Side-chain requirements for an antibody Fv directed at DNA polymerase III subunit chi

The site considered here, on the chi subunit of bacterial DNA polymerase III, poses a mixed chemical problem. A helix presents acidic side chains beside a tryptophan, while neighbouring loops combine aromatic rings, prolines and polar groups. A binder must cover the nonpolar surface without stranding charges or hydrogen-bonding groups.

Target: MSDITFYVLPTASQHERYVFTCKLIEKAYRTGVFCYVLTDDNAQSQRIDDLLWTFRAGSFIPHQIYVGEAPAIPQVLIGTLPPPKDWQNTVLNLSSNCTTANRVLEILDNSEATKATGRQRYRQYKDAGHELTTHKM

Starting Fv: VH: QVQLQQSGPELVKPGASVKISCKASGYTFTKYPMNWVKQRPGQGLEWIGRIIIKPDVTNYSEKFKGKATLTADKSSSTAYMHLSSLTSVDSAVYFCARESPDGNPASPFAYWGQGTSVTVSS VL: DILLTQSPAILSVSPGERVSLSCRASQSVLLYLHWYQQRTNGSPRPLIKYASQLVSGIPSRFSGSGSGTDFTLNINSVESEDIADYFCQQARELPLTFGAGTKLELK

Here is the predicted structure of the unmutated complex.
């Protein structure tokens, strides 16, 4: 059973959705937690990778794109593949598919496409008996 | 083969400015940040800052804000550091350095220029 | 800023000796601690990355240990070419910082 948290943003901006994602990654990193960011495709992965370098002046978050070989050290991973074993504590889900982890963070913007797929995942998590929390931002 | 070739030594008077170059070869220049490091005898190594060449973002150590300005020329694969209002404490060897190729911002500096000596004398 | 304190500042050794160099961080850097060697008139080169991982091409007599705030560089049997300055560097946060170094010199 996963602890699923939905963050519902008031903006339809994809850029603002990704900046919010980076802020969550940074908050977790400051507490010693290395998130896995689950994406739909390589282009989405690359945008998060690039943004983590620059989203806030002074940010410095060890991160890498995951392509199937887990690194030997803890760091943030970004990819389209399922998270490797040691990255299943906290997953930020930007993908259109449900996932499982101890904690799953669902980040939704106000665009109709994101809301539609997000409602579908919310239903699937609920039907599967997961613990759900929603934060309207 | 990754190489970082720096400009030659500088002897300058107090109050002057200097611009040090670091020409990169053997890799895609825009793929990696360029870092700059100062070394004074007996003071060890000090990180000055970095330039992320695309999208041209700089980070400076607070000690060097107002002293150092980092720029890059993509067409010549050359990074630059401008040092202003030089005083005797600015006398040092200055290195450019690039991280290892694993794509992680926290990787060590695997590639260093040969160093540029700056001497400030009256 | 994360302060790195290296000790001793100078260490005099003979070939064949085992030595340990200390680096202490003012706050946890997790495993994001690197060791560099700098020979006279040379540029720094990495020896150990991420506290304990030997850099490709570095002799196996070098090793590193530690996590958090306390780190050690070991040279199992010092050779004459190991006479150099040694620096630790943290990569946990900006600004990146280095220790003041340990000078390894020949007795």
């Amino acid at each position: 059973m996963s602890d699923i948290t939905f963050y519902v943003l008031p903006t339809a901006s994809q850029h603002e959705r990704y900046v919010f994602t980076c802020k969550l990654i940074e908050k977790a990193y400051r507490t010693g937690v290395f998130c896995y960011v689950l994406t739909d495709d390589n282009a989405q992965s690359q945008r998060i990778d690039d943004l983590l370098w620059t989203f806030r002046a002074g940010s410095f978050i060890p991160h890498q794109i995951y392509v199937g070989e887990a690194p030997a050290i803890p760091q943030v991973l970004i990819g389209t593949l399922p998270p490797p074993k040691d990255w299943q504590n906290t997953v930020l889900n930007l993908s259109s598919n449900c996932t499982t982890a101890n904690r799953v963070l669902e980040i939704l913007d106000n665009s109709e496409a994101t809301k539609a797929t997000g409602r579908q995942r919310y239903r699937q998590y609920k039907d599967a008996g997961h613990e759900l929390t929603t934060h309207k931002m | 083969q990754v190489q970082l070739q720096q400009s030659g030594p500088e002897l300058v008077k107090p109050g002057a400015s200097v611009k040090i170059s670091c020409k990169a070869s053997g890799y895609t220049f825009t793929k990696y940040p360029m870092n700059w490091v100062k070394q004074r005898p007996g003071q060890g190594l000090e990180w000055i800052g970095r330039i992320i060449i695309k999208p041209d973002v700089t980070n400076y150590s607070e000690k060097f804000k107002g002293k150092a300005t980092l720029t890059a020329d993509k067409s010549s694969s050359t990074a630059y550091m401008h040092l202003s209002s030089l005083t005797s404490v600015d006398s040092a060897v200055y290195f450019c350095a690039r991280e290892s190729p694993d794509g992680n911002p926290a990787s060590p500096f695997a590639y260093w220029g040969q160093g540029t000596s700056v001497t400030v004398s009256s | 800023d994360i302060l790195l304190t290296q000790s001793p500042a100078i260490l005099s050794v003979s070939p064949g000796e085992r030595v340990s160099l200390s680096c202490r961080a003012s706050q946890s850097v997790l495993l994001y601690l690197h060791w560099y060697q700098q020979r006279t008139n040379g540029s720094p080169r990495p020896l150990i990355k991420y506290a304990s991982q030997l850099v490709s091409g570095i002799p196996s007599r070098f090793s590193g240990s530690g996590s958090g705030t306390d780190f050690t560089l070991n040279i199992n049997s010092v050779e004459s070419e190991d006479i150099a300055d040694y620096f630790c560097q943290q990569a946990r946060e900006l600004p990146l910082t280095f220790g003041a170094g340990t000078k390894l010199e020949l007795k």

All structures and binding outcomes here are computed predictions rather than measurements. The prefixes H: and L: mark the antibody's heavy and light chains, each numbered sequentially rather than by an antibody scheme; unprefixed residues belong to the target. Each candidate is made from, and compared with, the best design so far, called the reference.

1. Checked in silico, H:D102N with L:L96Y looks like a large binding downgrade. In the reference, H:D102 in CDR-H3 only grazes Q64, and L:L96 in CDR-L3 rests against F60. The candidate has no reliable pose, so its contacts cannot be read. Tyrosine may crowd F60, but the loss of the aspartate could also be responsible.

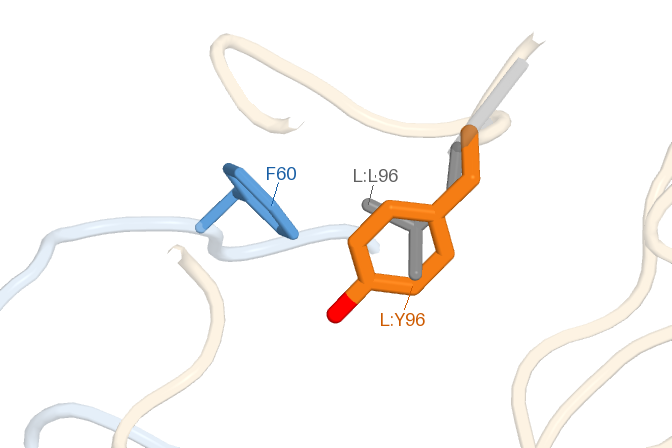
L:L96Y beside F60, with the old side chain in gray, the new one in orange and the target in blue. Each close-up shows one of several predicted models, with close polar atoms joined by dashes; the text counts only contacts that most of the models share.

2. The H:G103R, H:N104S variant is predicted to bind better. Glycine at H:103 in CDR-H3 scarcely reaches H63, whereas arginine forms salt bridges with the helix residues D49 and D50. Serine at H:104 gives up the asparagine's packing on P62, keeps the hydrogen bond to Q75 and adds one to the H63 backbone. H:I52 gains contact with T54, while light-chain packing on Y29, F34 and I73 is reduced. Charge pairing plausibly contributes, although neither mutation is tested alone. Both enter the reference.

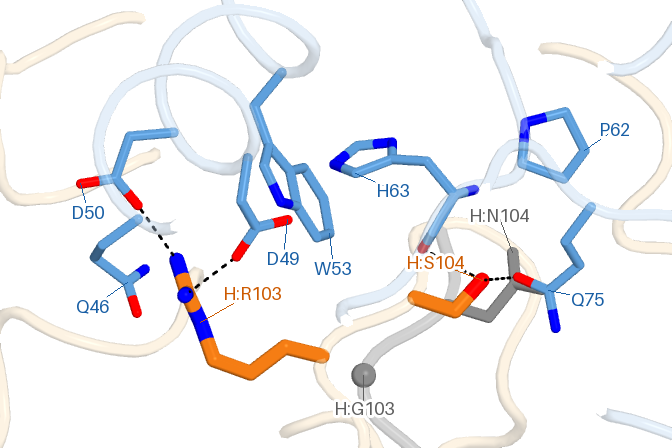
H:G103R and H:N104S near D49, D50, H63 and Q75.

3. For H:P105T, the predicted consequence is much weaker binding. This CDR-H3 proline lies against W53, F60 and H63, and with threonine no dependable pose emerges. The ring probably supplies both a compact nonpolar surface and a backbone constraint that threonine lacks.

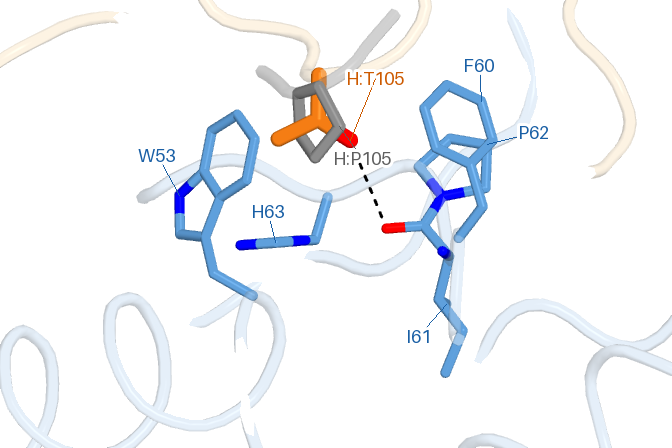
H:P105T among W53, F60 and H63.

4. The H:P55L, H:R103I variant is likely to bind far less avidly than the reference. Leucine at H:55 in CDR-H2 contacts D50, where proline contacted T54. Isoleucine at H:103 loses the salt bridges to D49 and D50 and only brushes W53, H63 and Q64. H:I52 also leaves T54. A new bridge from H:K54 to D50 and renewed packing of L:Y32 on I73 do not compensate. Offering hydrocarbon to an acidic patch is a plausible cause, but the mutations are not separated.

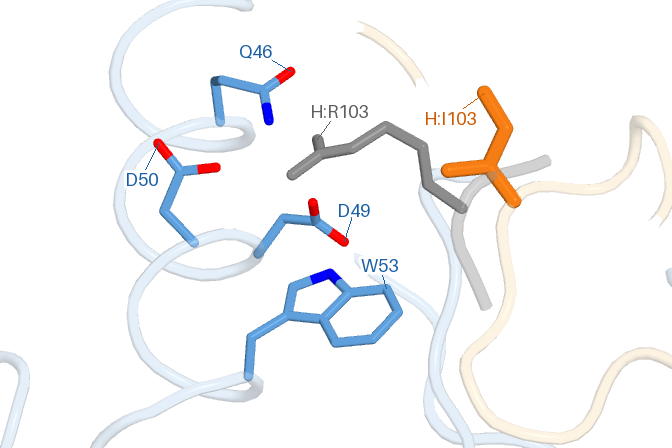
H:R103I near D49, D50 and W53.

5. Evaluated computationally, H:P105Y with L:Y32F looks like a severe loss of binding. The first mutation replaces the proline that meets W53, F60 and H63. The second, in CDR-L1, keeps the ring that covers P62 but removes the hydroxyl bonded to the P74 backbone. The resulting pose is too uncertain to interpret. Proline replacement may suffice to explain the loss, as candidate 3 suggests.

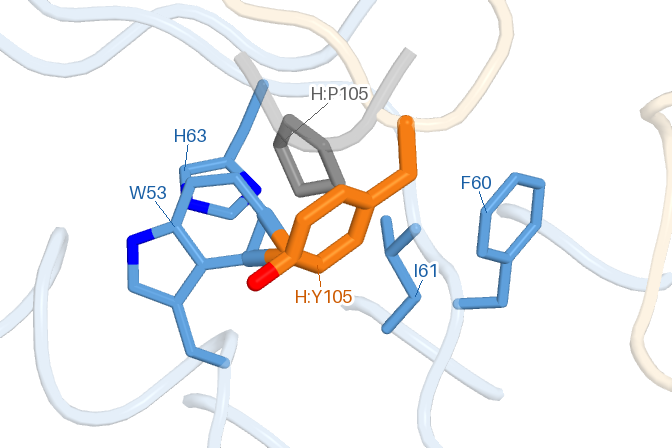
H:P105Y among W53, F60 and H63.

6. The H:K31R variant binds better in the prediction. Lysine at this CDR-H1 position makes no persistent target contact, whereas arginine forms salt bridges with D49 and D50. Since the charge is unchanged, the gain probably reflects the reach and hydrogen-bonding geometry of the guanidinium group. The mutation is carried forward.

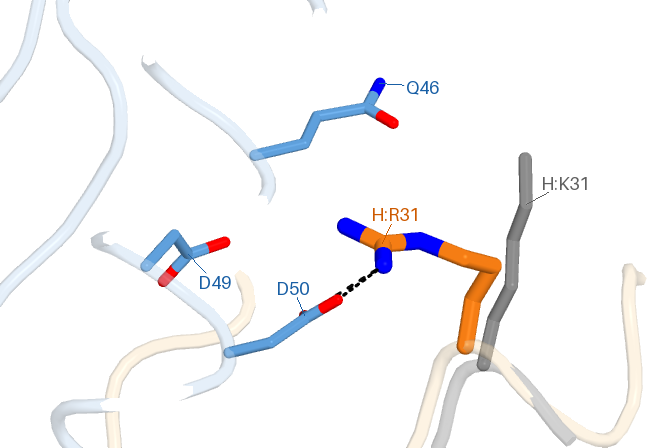
H:K31R beside Q46, D49 and D50.

7. With H:I52Y and L:Y32F, modelled binding worsens sharply. Tyrosine at H:52 in CDR-H2 retains the isoleucine's contacts with W53 and T54, and also packs against and hydrogen-bonds to D50. H:E99 moves against W53. Phenylalanine at L:32 keeps P62 and I73 and adds F34, but loses the bond to the P74 backbone. Added contacts thus do not ensure improvement. The missing hydroxyl or the extra bulk at H:52 may outweigh them.

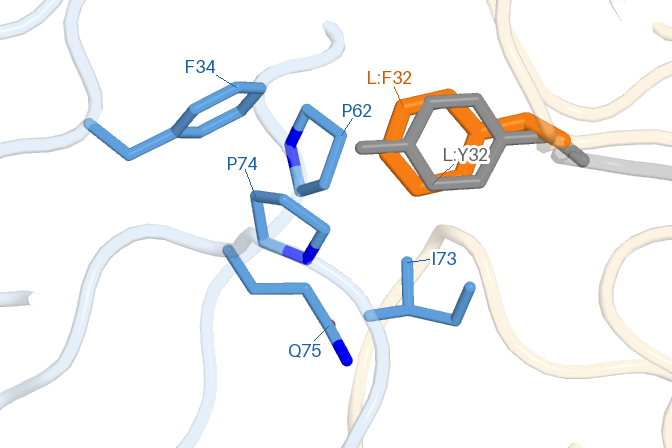
L:Y32F near F34, P62, I73 and P74.

8. The H:E99L, L:R92A variant is expected to bind more avidly than the reference. Glutamate at H:99 in CDR-H3 makes only marginal contact with W53, while leucine packs against it, a better chemical match for the indole ring. Alanine at L:92 in CDR-L3 surrenders the arginine's hydrogen bond to Y29 and merely skims Y29 and F60. That bond appears expendable here, although the credit cannot be divided between the mutations. Both are retained.

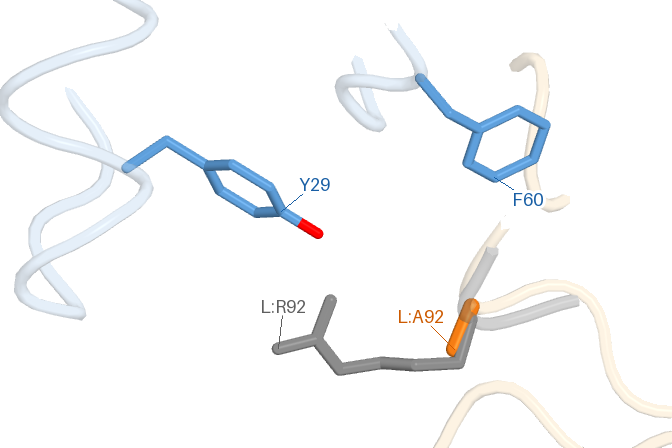
L:R92A near Y29 and F60.

9. Checked in silico, L:E93Q looks neutral for binding. Glutamate and glutamine at this CDR-L3 position both lie at the fringe of F60, suggesting that the charge matters little. A hydrogen bond appears between L:Y50 and Q75 without evident benefit, and the reference stands.

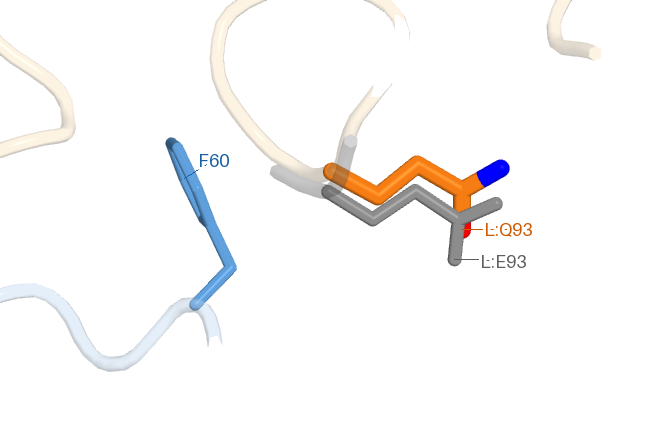
L:E93Q beside F60.

10. The L:S52T, L:E93Q variant is predicted to bind about as well as the reference. Neither serine nor threonine at L:52 in CDR-L2 holds a contact with the target, and L:93 again only skirts F60. Conservative changes at the periphery seem to be tolerated; neither is kept.

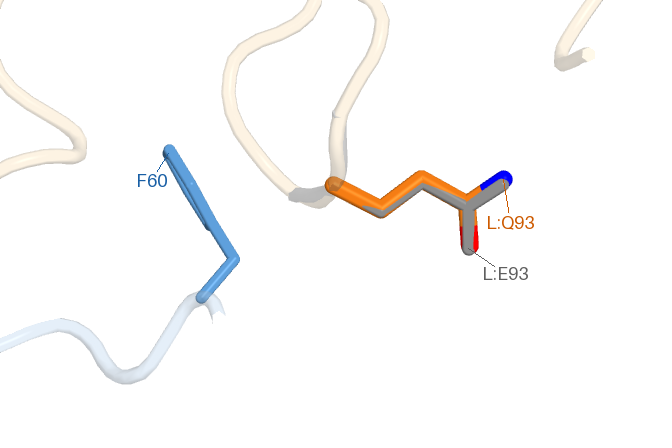
L:E93Q in this double mutant, shown with F60.

11. For H:S104T with L:L31I, computed binding falls steeply. Threonine keeps the serine's hydrogen bond to Q75 and adds one to the H63 backbone, which the reference now lacks. Isoleucine at L:31 in CDR-L1 keeps the leucine's contact with I73 and adds P74. These contacts do not explain the loss. Both new residues are beta-branched and might strain their loops.

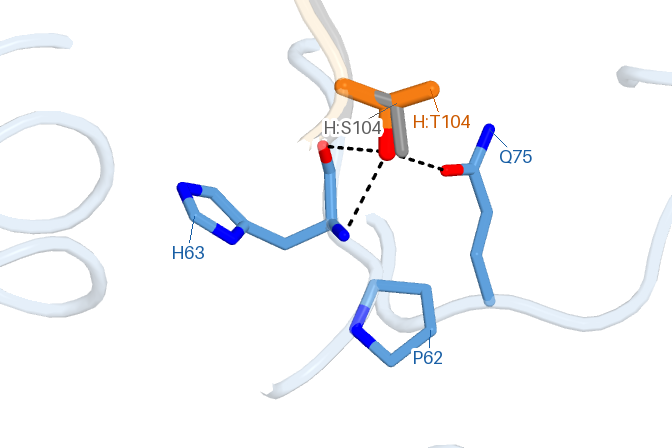
H:S104T near P62, H63 and Q75.

12. The H:R31H, L:A92S variant is likely to bind about as well as the reference. Histidine loses the arginine's remaining salt bridge, to D50, and lightly touches Q46. Serine, like alanine, stays at the margin of Y29 and F60, and L:Y50 gains a hydrogen bond to Q75. The H:31 bridge therefore seems dispensable in this setting, perhaps through compensation elsewhere. The reference is unchanged.

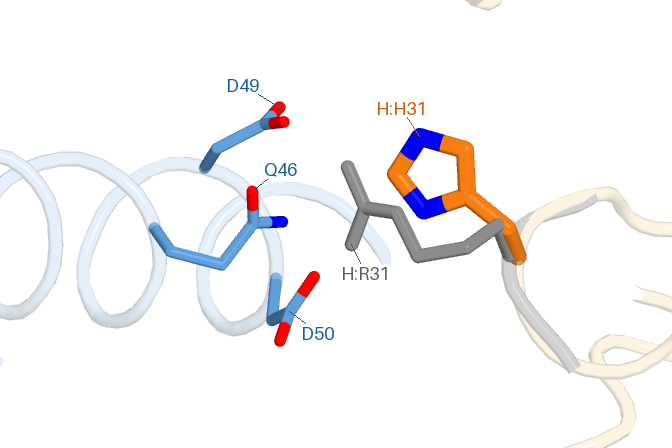
H:R31H near Q46, D49 and D50.

13. Assessed by computation, H:R31T with L:E93Y looks like a major binding downgrade. Threonine forfeits the D50 bridge and has no lasting target contact. Tyrosine engages F60 no more than glutamate does, although L:Y32 regains I73. Because candidate 12 tolerates loss of the same bridge, that alone is an incomplete explanation; the short threonine or the bulky tyrosine may carry a further cost.

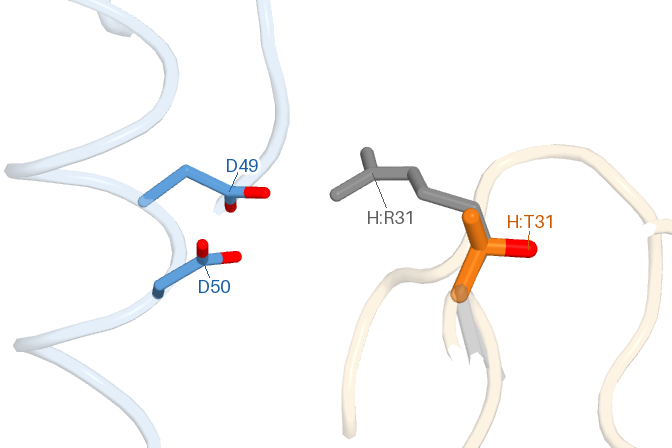
H:R31T near D49 and D50.

14. The L:A92G, L:E93Q variant shows about the same predicted binding as the reference. Glycine loses the alanine's faint contact with Y29, and both positions remain barely in reach of F60. This stretch of CDR-L3 apparently contributes little directly, and neither mutation is adopted.

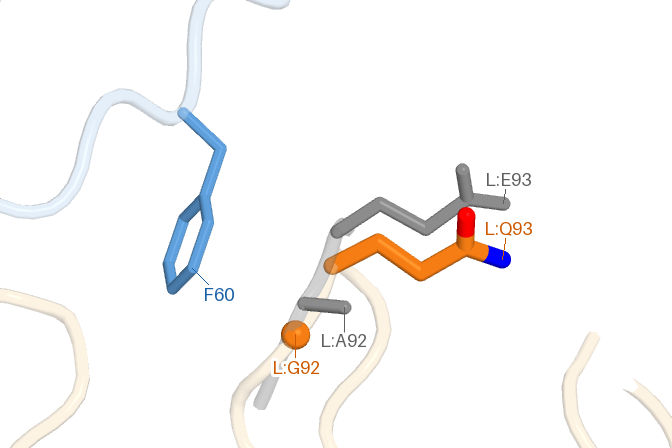
L:A92G and L:E93Q beside F60.

The best design overall is candidate 8, which carries H:K31R, H:E99L, H:G103R, H:N104S and L:R92A. It is predicted to bind far better than the starting Fv, with a confidently modelled interface.

Final Fv: VH: QVQLQQSGPELVKPGASVKISCKASGYTFTRYPMNWVKQRPGQGLEWIGRIIIKPDVTNYSEKFKGKATLTADKSSSTAYMHLSSLTSVDSAVYFCARLSPDRSPASPFAYWGQGTSVTVSS VL: DILLTQSPAILSVSPGERVSLSCRASQSVLLYLHWYQQRTNGSPRPLIKYASQLVSGIPSRFSGSGSGTDFTLNINSVESEDIADYFCQQAAELPLTFGAGTKLELK

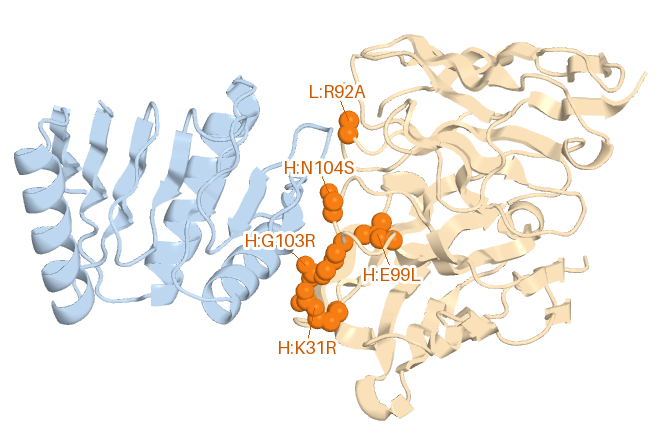
The final complex, with the target in pale blue, the Fv in pale orange and side chains that differ from the start as orange spheres.

The predictions favor a largely nonpolar core around W53 and F60, with positive charge at its acidic edge. H:P33, H:R50, H:I52 and H:L99 surround W53, H:P55 and H:V57 cover T54, and L:L94 and L:L96 meet F60. Proline is preferred at H:105, which spans W53, F60 and H63. Arginine at H:103 pairs with D49 and D50 and also lies against W53. Arginine at H:31 is favored over lysine, although histidine is tolerated alongside L:A92S.

Along the target's loops, the favored arrangement has H:S104 bonded to Q75, L:Y32 bonded to the P74 backbone, H:A106 on P62, and L:L31 and L:Y50 on I73. Small residues suffice at L:92, and L:93 accepts glutamate or glutamine.

The clearest change to avoid is replacing H:P105. On evidence from paired mutations only, the predictions also disfavor tyrosine at H:52, L:93 or L:96, aliphatic residues facing the aspartates, loss of the L:Y32 hydroxyl, and beta-branching at H:31, H:104 or L:31.